# Study guide: a nanobody on the helical face of a DUF190 domain protein

An acidic side chain on a helix, an aspartate, is the most distinctive feature of this site: two binder arginines converge on it. The target is a DUF190 domain-containing protein from Bacteria, and DUF marks a domain of unknown function. The binder is a nanobody, which meets its target through three loops, CDR1, CDR2 and CDR3. Every structure and outcome below is computed by a prediction model, not measured, and real binding may differ.

Target sequence: MKSIDVVMVRVYITEASHLLDKVVNYLTKEVKIRGFSVFRAISGAGDSGKHSSFLLDLSLDLPLTIEFFDSKEKVEMALDYLSTIIKHEHIVFWDAKAND

Starting binder sequence: QVKLQQSGGGLVQPGGSLRLSCAASESVSSGYRRGWYRQAPGNQRELVATIIGDEFTRYADSVKGRFTISRDNAKNTVYLQMNNLEPGDTAVYYCNLIEALGFDDSVQYWGQGTQVTVSS

A model of the two together, with the target as the first chain:
């Protein structure tokens, strides 16, 4: 069994943004990613200053994290859209290995 | 506000090459989506290429293998290298920068447009 190279992606939104359905629909219907998970934070913190670009502001609803992985090509398609509706500091990604 | 200044373009023979440039008036995050669109007479504006960060690029099927989008962060500039140009590539090319605001909202910035003409 060989591993394959994938890109892991986490997207941080809030329930107040109303983006969950829009993001999930795009990932499943247009990109057709392998799978995804949605996590609801039981707690979170933000910084009212501008120097913490990836933390959510606690004055909003609790954070949701959408996590998925796929090939670099599919992740490129996903990020091409997501970067138009989600602040760039709320998208995190890294290279990983997955079993084929 | 960010202003995008385009340069490059012009008249070229089929098979030739051109390089388009799009400089932002101030430093912008590499995480903003930048791209190139084109519009031929009588057609809708269509996406040509996009870049996010240094490594996430996408291309229209009609230009894959011939066009390359790249960036120089020190100059706040995005480039479109166009090789093996065809008459069908004749259009006004526009660069674009998208700043997502969250809440399904964004601000878009557009360059002034530059004509590319591929004469047969």
């Amino acid at each position: 069994m060989k591993s394959i190279d994938v890109v892991m992606v986490r997207v941080y939104i809030t329930e107040a943004s109303h983006l969950l359905d829009k993001v999930v629909n795009y990932l499943t219907k247009e990109v057709k990613i392998r799978g995804f998970s949605v996590f609801r934070a039981i707690s979170g913190a933000g910084d009212s200053g501008k120097h913490s670009s990836f933390l959510l502001d606690l004055s909003l609803d609790l954070p949701l994290t959408i996590e998925f992985f796929d090939s670099k090509e599919k992740v490129e398609m996903a990020l091409d859209y997501l970067s138009t509706i989600i602040k760039h500091e709320h998208i995190v990604f890294w290279d990983a290995k997955a079993n084929d | 506000q960010v202003k995008l200044q385009q340069s490059g373009g012009g008249l070229v023979q089929p098979g030739g090459s051109l390089r388009l440039s799009c400089a932002a008036s101030e430093s912008v995050s590499s995480g903003y989506r930048r791209g190139w669109y084109r519009q031929a007479p009588g057609n809708q504006r269509e996406l040509v290429a996009t870049i996010i960060g240094d490594e996430f690029t996408r291309y229209a099927d009609s230009v894959k293998g011939r066009f390359t989008i790249s960036r120089d962060n020190a100059k706040n500039t995005v480039y479109l290298q166009m090789n093996n140009l065809e008459p069908g590539d004749t259009a006004v090319y526009y660069c674009n920068l998208i700043e997502a605001l969250g809440f399904d909202d964004s601000v878009q910035y557009w360059g002034q447009g530059t004509q590319v003409t591929v004469s047969s």

The aspartate is the target's Asp80. In the starting model, binder Arg33 (CDR1) and Arg58 (CDR2) both form salt bridges with it, and binder Thr50 (CDR2) adds a hydrogen bond. Around this centre, binder Ile52 and Phe56 lie against target Leu79, binder Ser29 and Tyr32 meet target His88, and binder Asp104 (CDR3) pairs with target Lys22. Each mutant below is compared with the parent sequence, meaning the best design so far. Try to answer before reading the prediction.

1. Binder Phe103, in CDR3, rests against target Ala16 and Ser17. Would you expect swapping phenylalanine 103 to aspartate to loosen this binder's hold on the target? Prediction: No, it tightens it, and the mutant becomes the parent sequence. Asp103 keeps only the contact with Ser17, while the backbones of binder Asp104 and target Ile85 now hydrogen-bond, as does the backbone of binder Thr57 with target Glu76. A likely reason is that a small, charged side chain suits this polar edge better than a large, greasy ring.

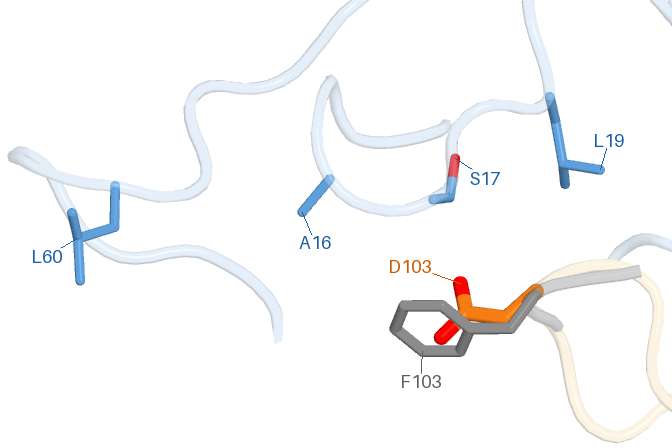
Phenylalanine 103 to aspartate, with target residues Ala16, Ser17, Leu19 and Leu60; the old side chain is gray, the new one orange and the target's residues blue. These views use one predicted model apiece and draw its polar contacts as dashes; the text counts only contacts that most of the models share.

2. Binder Gly31 (CDR1) only grazes target Ser83 and His88, while binder Thr50 (CDR2) hydrogen-bonds to target Asp80 and lies against it. Say whether swapping glycine 31 to serine and threonine 50 to aspartate together raises binding. Prediction: It doesn't; it lowers it by a large margin, and the parent sequence stays. The model gives no dependable placement for the mutant, so new contacts can't be read. The second swap probably hurts by setting one negative charge beside another, at Asp80, but the pair was tested together and the serine may share the blame.

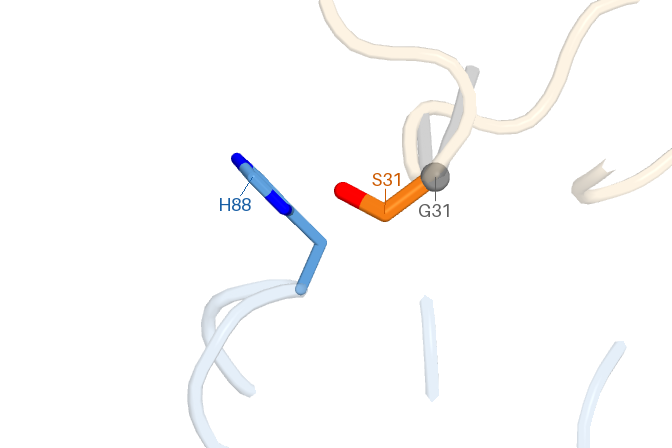
Glycine 31 to serine, laid onto the earlier design's pose, with target residue His88.

3. Gly31 is swapped again, this time to isoleucine, along with glutamate 55 to serine in CDR2. Gly31 makes only slight contact with target Ser83 and His88; binder Glu55 lies along target Lys72. Predict the consequence of the two swaps for target engagement. Prediction: Probably weaker engagement, so the parent sequence is kept. Ile31 finds no lasting contact, and Ser55 only skims Lys72 and Glu76. Nearby, Ser29 loses its contacts with His88 and Thr57 loses its backbone hydrogen bond to Glu76, although Ser30 gains one to His88 and Phe56 reaches Val75. Bulk at position 31 may be disturbing CDR1, but this mutant alone can't separate the two swaps.

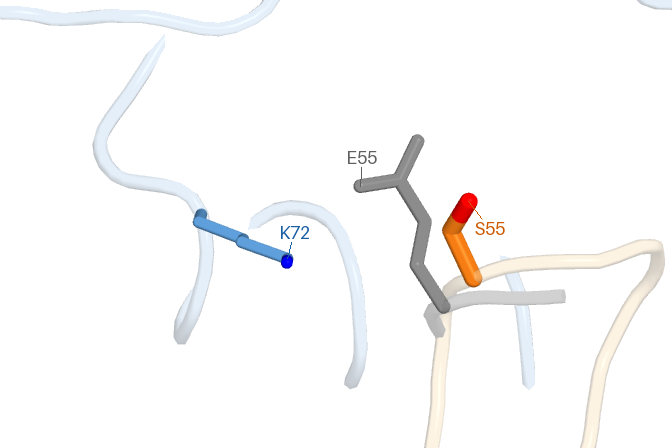
Glutamate 55 to serine, with target residue Lys72.

4. Glutamate 55 to serine returns, now paired with isoleucine 52 to valine, also in CDR2. Binder Ile52 sits on target Leu79 and Ser83, and Glu55 lies along Lys72. With respect to the target, does this variant of the binder bind more tightly than the parent sequence? Prediction: Yes, it binds more tightly, and it becomes the parent sequence. Val52 keeps both of the old contacts, and Ser55 now hydrogen-bonds to Lys72, though Thr50 no longer lies against Asp80. Valine is slightly smaller yet still greasy, which probably lets it keep its place on Leu79. How much each swap contributes is unknown.

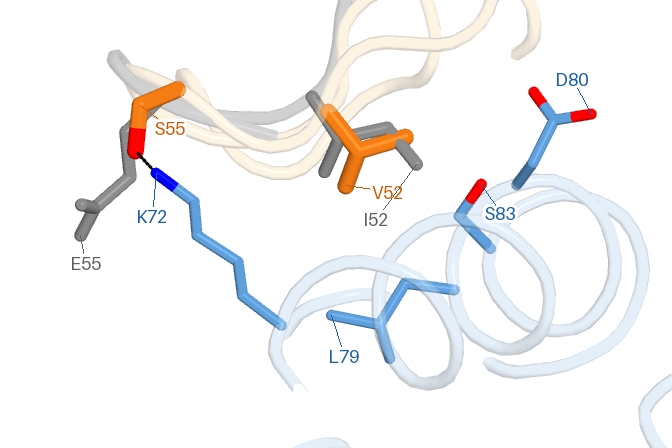
Isoleucine 52 to valine and glutamate 55 to serine, with target residues Lys72, Leu79, Asp80 and Ser83.

5. Binder Arg33, in CDR1, forms a salt bridge with target Asp80, and its side chain also hydrogen-bonds to that residue's backbone. Claim: the mutant with arginine 33 swapped to threonine is a better binder than the parent sequence. Agree or disagree? Prediction: Disagree; it binds far worse, and the parent sequence stands. The modelled complex is too uncertain to show what Thr33 touches. The swap stands alone, so the loss belongs to it, and the likely cause is simple: threonine has no positive charge to offer Asp80.

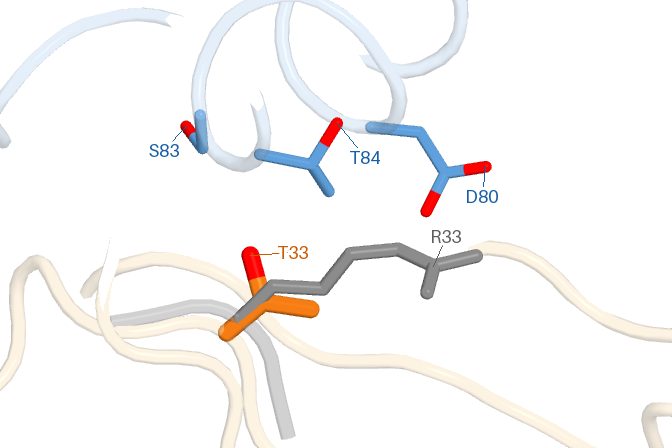
Arginine 33 to threonine, with target residues Asp80, Ser83 and Thr84.

6. Binder Gly102, in CDR3, has only a glancing contact with target Ile85 and Lys87. Predict the outcome of swapping glycine 102 to asparagine on complex formation with the target. Prediction: The swap is predicted to leave complex formation about unaffected, and the parent sequence is retained. Asn102 gains plenty: a backbone-to-backbone hydrogen bond with Ile85, and side-chain hydrogen bonds to the backbone of Lys87 and to His90. But Asp103 leaves Ser17, and Asp104 gives up Leu19 and its backbone bond with Ile85. The gains and losses plausibly cancel.

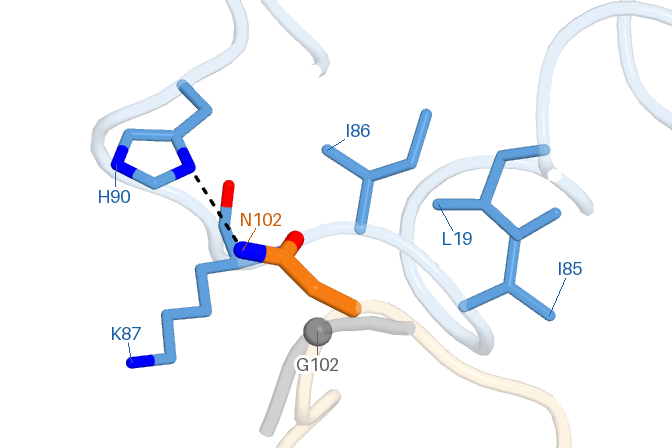
Glycine 102 to asparagine, with target residues Leu19, Ile85, Ile86, Lys87 and His90.

7. Binder Ala100, in CDR3, nestles against target Thr84, Ile85 and Ile86. Would you expect swapping alanine 100 to arginine to loosen this binder's hold on the target? Prediction: Yes, it loosens it greatly, and the parent sequence is unchanged. No reliable position emerges for Arg100. Since this is the only swap, the loss is its own. A long, charged side chain probably can't fit where a tiny, greasy one sat close to the target.

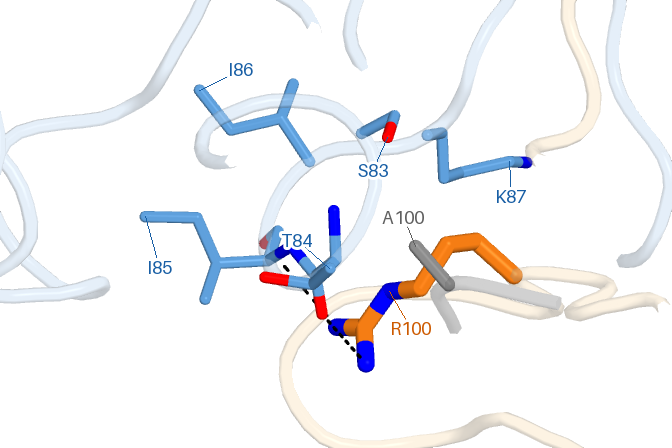
Alanine 100 to arginine, with target residues Ser83, Thr84, Ile85, Ile86 and Lys87.

8. Binder Ile98, in CDR3, leans on target Thr84. Say whether swapping isoleucine 98 to proline raises binding. Prediction: It doesn't; it lowers it sharply, and the parent sequence holds. The model can't settle the mutant's pose, so there are no new contacts to describe. Proline's ring restricts the backbone, which may prevent CDR3 from taking the shape it needs.

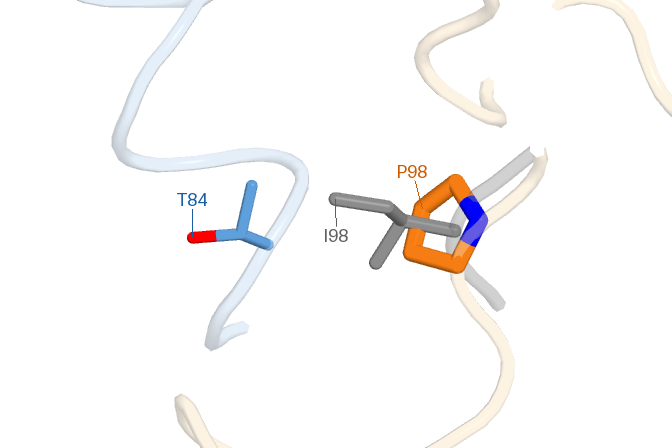
Isoleucine 98 to proline, laid onto the earlier design's pose, with target residue Thr84.

9. Two loops change at once: threonine 57 to glycine in CDR2 and aspartate 103 to tyrosine in CDR3. The backbone of binder Thr57 hydrogen-bonds to target Glu76, and Asp103 touches target Ser17. Predict the consequence for target engagement. Prediction: Probably much weaker engagement, so the parent sequence remains. Tyr103 reaches Ala16 as well as Ser17, but Gly57 merely brushes Glu76, Ser55 loses its hydrogen bond to Lys72, and Asp104 loses its backbone bond with Ile85. Glycine is more flexible than threonine and may hold CDR2 less firmly, but the tyrosine could be equally at fault.

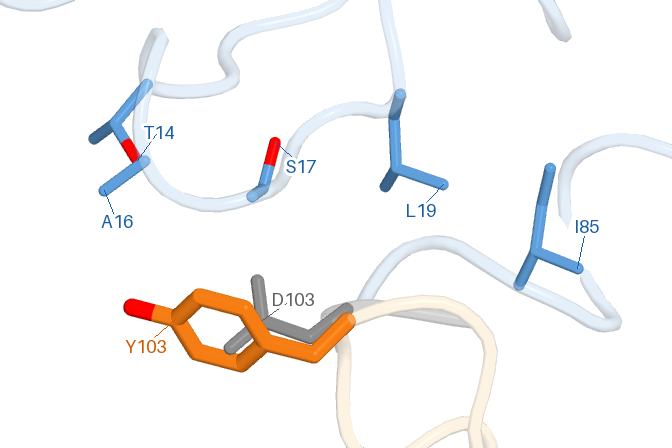
Aspartate 103 to tyrosine, with target residues Thr14, Ala16, Ser17, Leu19 and Ile85.

10. Thr57 is swapped to arginine and Ala100 to phenylalanine. As before, Thr57 offers a backbone hydrogen bond to target Glu76, and Ala100 sits on target Thr84, Ile85 and Ile86. With respect to the target, does this variant of the binder bind more tightly than the parent sequence? Prediction: No; binding is far weaker, and the parent sequence carries on. Neither new side chain is placed with any certainty. Phenylalanine is greasy like alanine but much larger, so crowding at position 100 is a reasonable suspicion; the arginine's share is unknown.

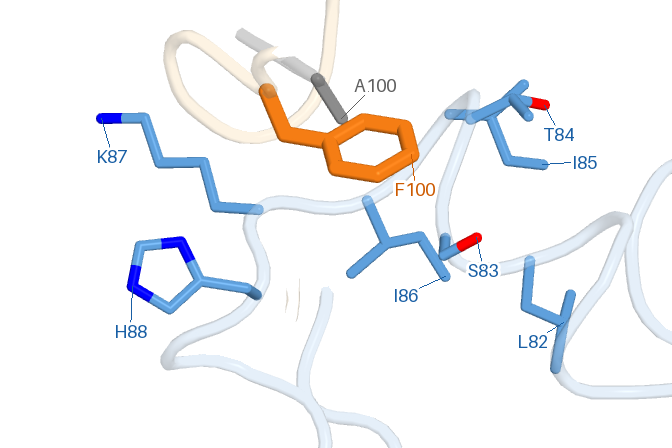
Alanine 100 to phenylalanine, laid onto the earlier design's pose, with target residues Leu82, Ser83, Thr84, Ile85, Ile86, Lys87 and His88.

11. This mutant combines glycine 31 to leucine in CDR1 with valine 52 to proline in CDR2. Gly31 is only marginally in touch with target Ser83 and His88, whereas Val52 rests on target Leu79 and Ser83. Claim: it is a better binder than the parent sequence. Agree or disagree? Prediction: Disagree; it binds far worse, and the parent sequence is kept. Leu31 does settle on His88, but Pro52 trades Leu79 and Ser83 for Asp80. Thr50 gains contact with Asp80 while Arg33 loses some, and the hydrogen bonds from Ser55 to Lys72 and from Thr57 to Glu76 vanish. Rigid proline may be reshaping CDR2, though the leucine can't be cleared.

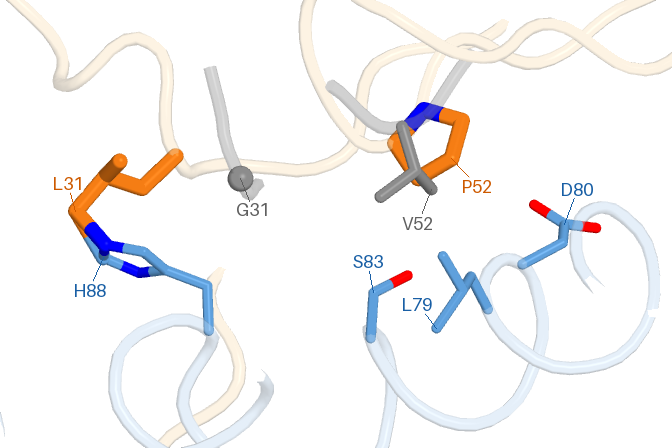
Valine 52 to proline and glycine 31 to leucine, with target residues Leu79, Asp80, Ser83 and His88.

12. Arginine 33 is swapped to glycine and serine 55 to arginine. Arg33 holds target Asp80 by salt bridge and hydrogen bond, and Ser55 hydrogen-bonds to target Lys72. Predict the outcome of the paired swaps on complex formation with the target. Prediction: Complex formation is predicted to be strongly disfavoured, leaving the parent sequence in place. Neither replacement has a trustworthy position. Losing the positive charge facing Asp80 is probably damaging, but Arg55 also brings a second positive charge near Lys72, and the two effects are not separated.

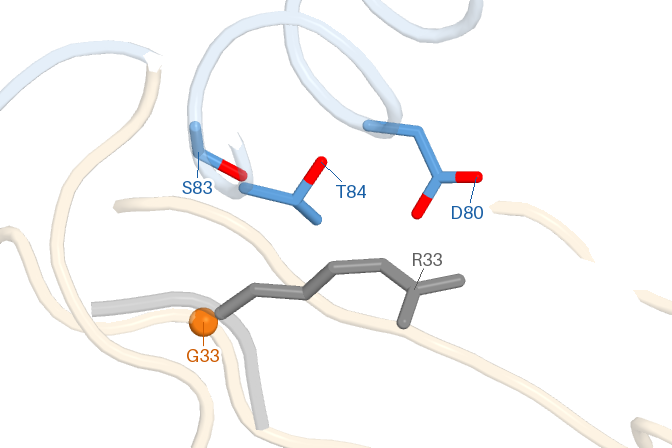
Arginine 33 to glycine, laid onto the earlier design's pose, with target residues Asp80, Ser83 and Thr84.

13. Binder Val52, in CDR2, rests on target Leu79 and Ser83. Would you expect swapping valine 52 to serine to loosen this binder's hold on the target? Prediction: Yes, it loosens it greatly, and the parent sequence stays. Where Ser52 ends up is unclear in the model. The swap is on its own, so it accounts for the loss: a small polar side chain probably can't replace valine's greasy contact with Leu79.

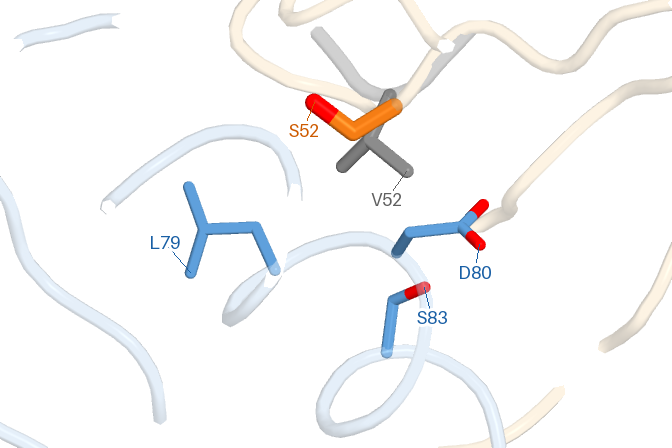
Valine 52 to serine, laid onto the earlier design's pose, with target residues Leu79, Asp80 and Ser83.

14. Three swaps arrive together: threonine 50 to histidine in CDR2, and serine 106 to asparagine and glutamine 108 to glutamate in CDR3. Thr50 hydrogen-bonds to target Asp80, Ser106 just reaches target Thr84, and Gln108 has no lasting contact. Say whether this raises binding. Prediction: It does, and the mutant becomes the parent sequence. His50 keeps the hydrogen bond and also lies against Asp80, the side chain of Asn106 hydrogen-bonds to the backbone of Thr84, and Glu108 still touches nothing steadily. Histidine is larger than threonine and can carry positive charge, which may suit Asp80, but the credit can't be divided among the three.

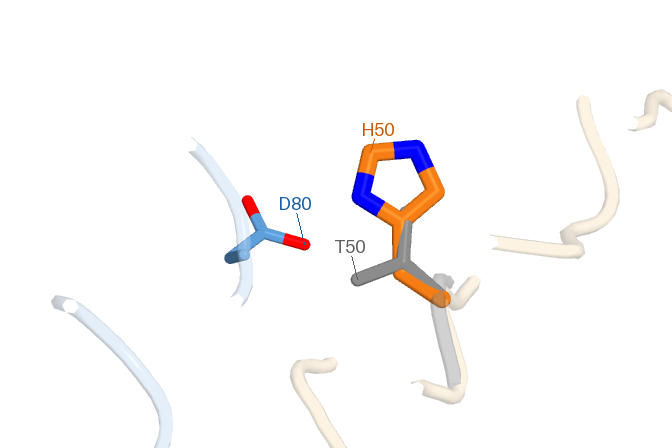
Threonine 50 to histidine, with target residue Asp80.

15. Gly31, in CDR1, still has only a faint contact with target Ser83 and His88. Predict the consequence of swapping glycine 31 to valine for target engagement. Prediction: Probably much weaker engagement, and the parent sequence is untouched. The mutant's pose is too doubtful to show new contacts. With no other swap present, the valine itself is responsible; the loop probably has little room for a side chain here, or needs glycine's flexibility.

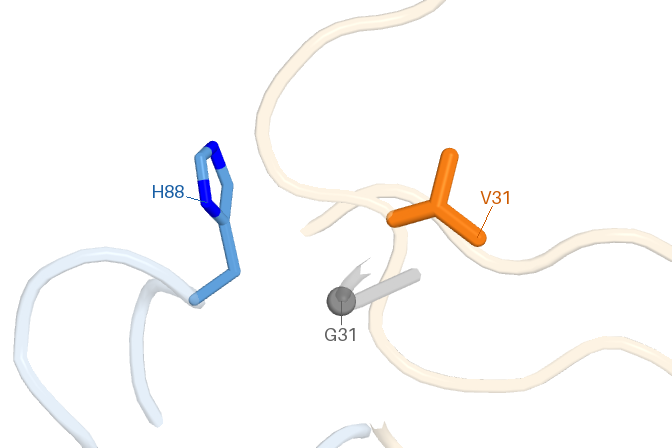
Glycine 31 to valine, laid onto the earlier design's pose, with target residue His88.

16. Both swaps fall in CDR2: histidine 50 to threonine and valine 52 to isoleucine. His50 hydrogen-bonds to target Asp80 and lies against it; Val52 rests on target Leu79 and Ser83. With respect to the target, does this variant of the binder bind more tightly than the parent sequence? Prediction: No; binding is weaker, and the parent sequence is kept. Thr50 retains both kinds of contact with Asp80, and Ile52 even adds Asp80 to its neighbours. Elsewhere, Arg33 loses touch with Thr84 and Phe56 with Val75. These small changes don't clearly explain the drop, nor show which swap causes it.

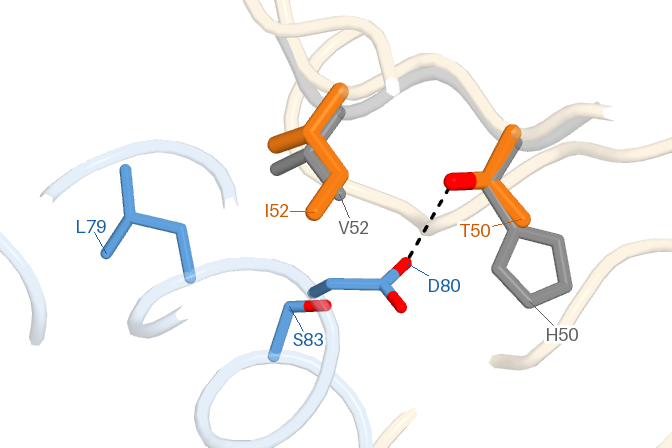
Valine 52 to isoleucine and histidine 50 to threonine, with target residues Leu79, Asp80 and Ser83.

The best design overall is therefore the mutant from question 14. It is predicted to bind far better than the starting design, with moderate confidence in its modelled interface. It differs from the start by His50, Val52, Ser55, Asp103, Asn106 and Glu108.

Final binder sequence: QVKLQQSGGGLVQPGGSLRLSCAASESVSSGYRRGWYRQAPGNQRELVAHIVGDSFTRYADSVKGRFTISRDNAKNTVYLQMNNLEPGDTAVYYCNLIEALGDDDNVEYWGQGTQVTVSS

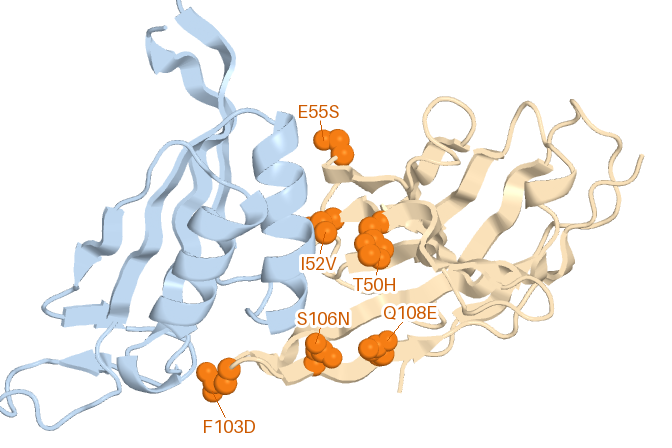
The whole final complex, with the target in pale blue, the binder in pale orange and the side chains that differ from the start as orange spheres.

What does this target want from a binder? The predictions favor positive charge facing Asp80. Arg33 is the tested case, since losing it alone is costly; Arg58 makes a similar salt bridge but was never varied. At position 50, a side chain that hydrogen-bonds to Asp80 looks suitable, with histidine perhaps better than threonine, while aspartate is best avoided; each of these swaps came with others.

Beside Asp80, Leu79 calls for a greasy partner. Valine at position 52 serves well, serine fails on its own, and proline fails in company. Phe56 covers the same area but is untested. Serine at 55 is acceptable, and its value next to Lys72 remains uncertain.

In CDR3, keep position 100 small, because arginine fails alone and phenylalanine fails in a pair. Keep proline out of position 98. Aspartate at 103 is favored over phenylalanine, and tyrosine did poorly alongside another swap. Position 102 accepts asparagine without clear gain, and asparagine at 106 may help by reaching the backbone of Thr84. Asp104, paired with Lys22, was left unchanged throughout.

In CDR1, leave Gly31 alone: valine fails by itself, and serine, isoleucine and leucine all sit in weaker mutants. Ser29 and Tyr32 can then meet His88, though neither was tested. The broad lesson is to match Asp80's charge, cover Leu79 with grease, and avoid bulk where the loops run close to the target.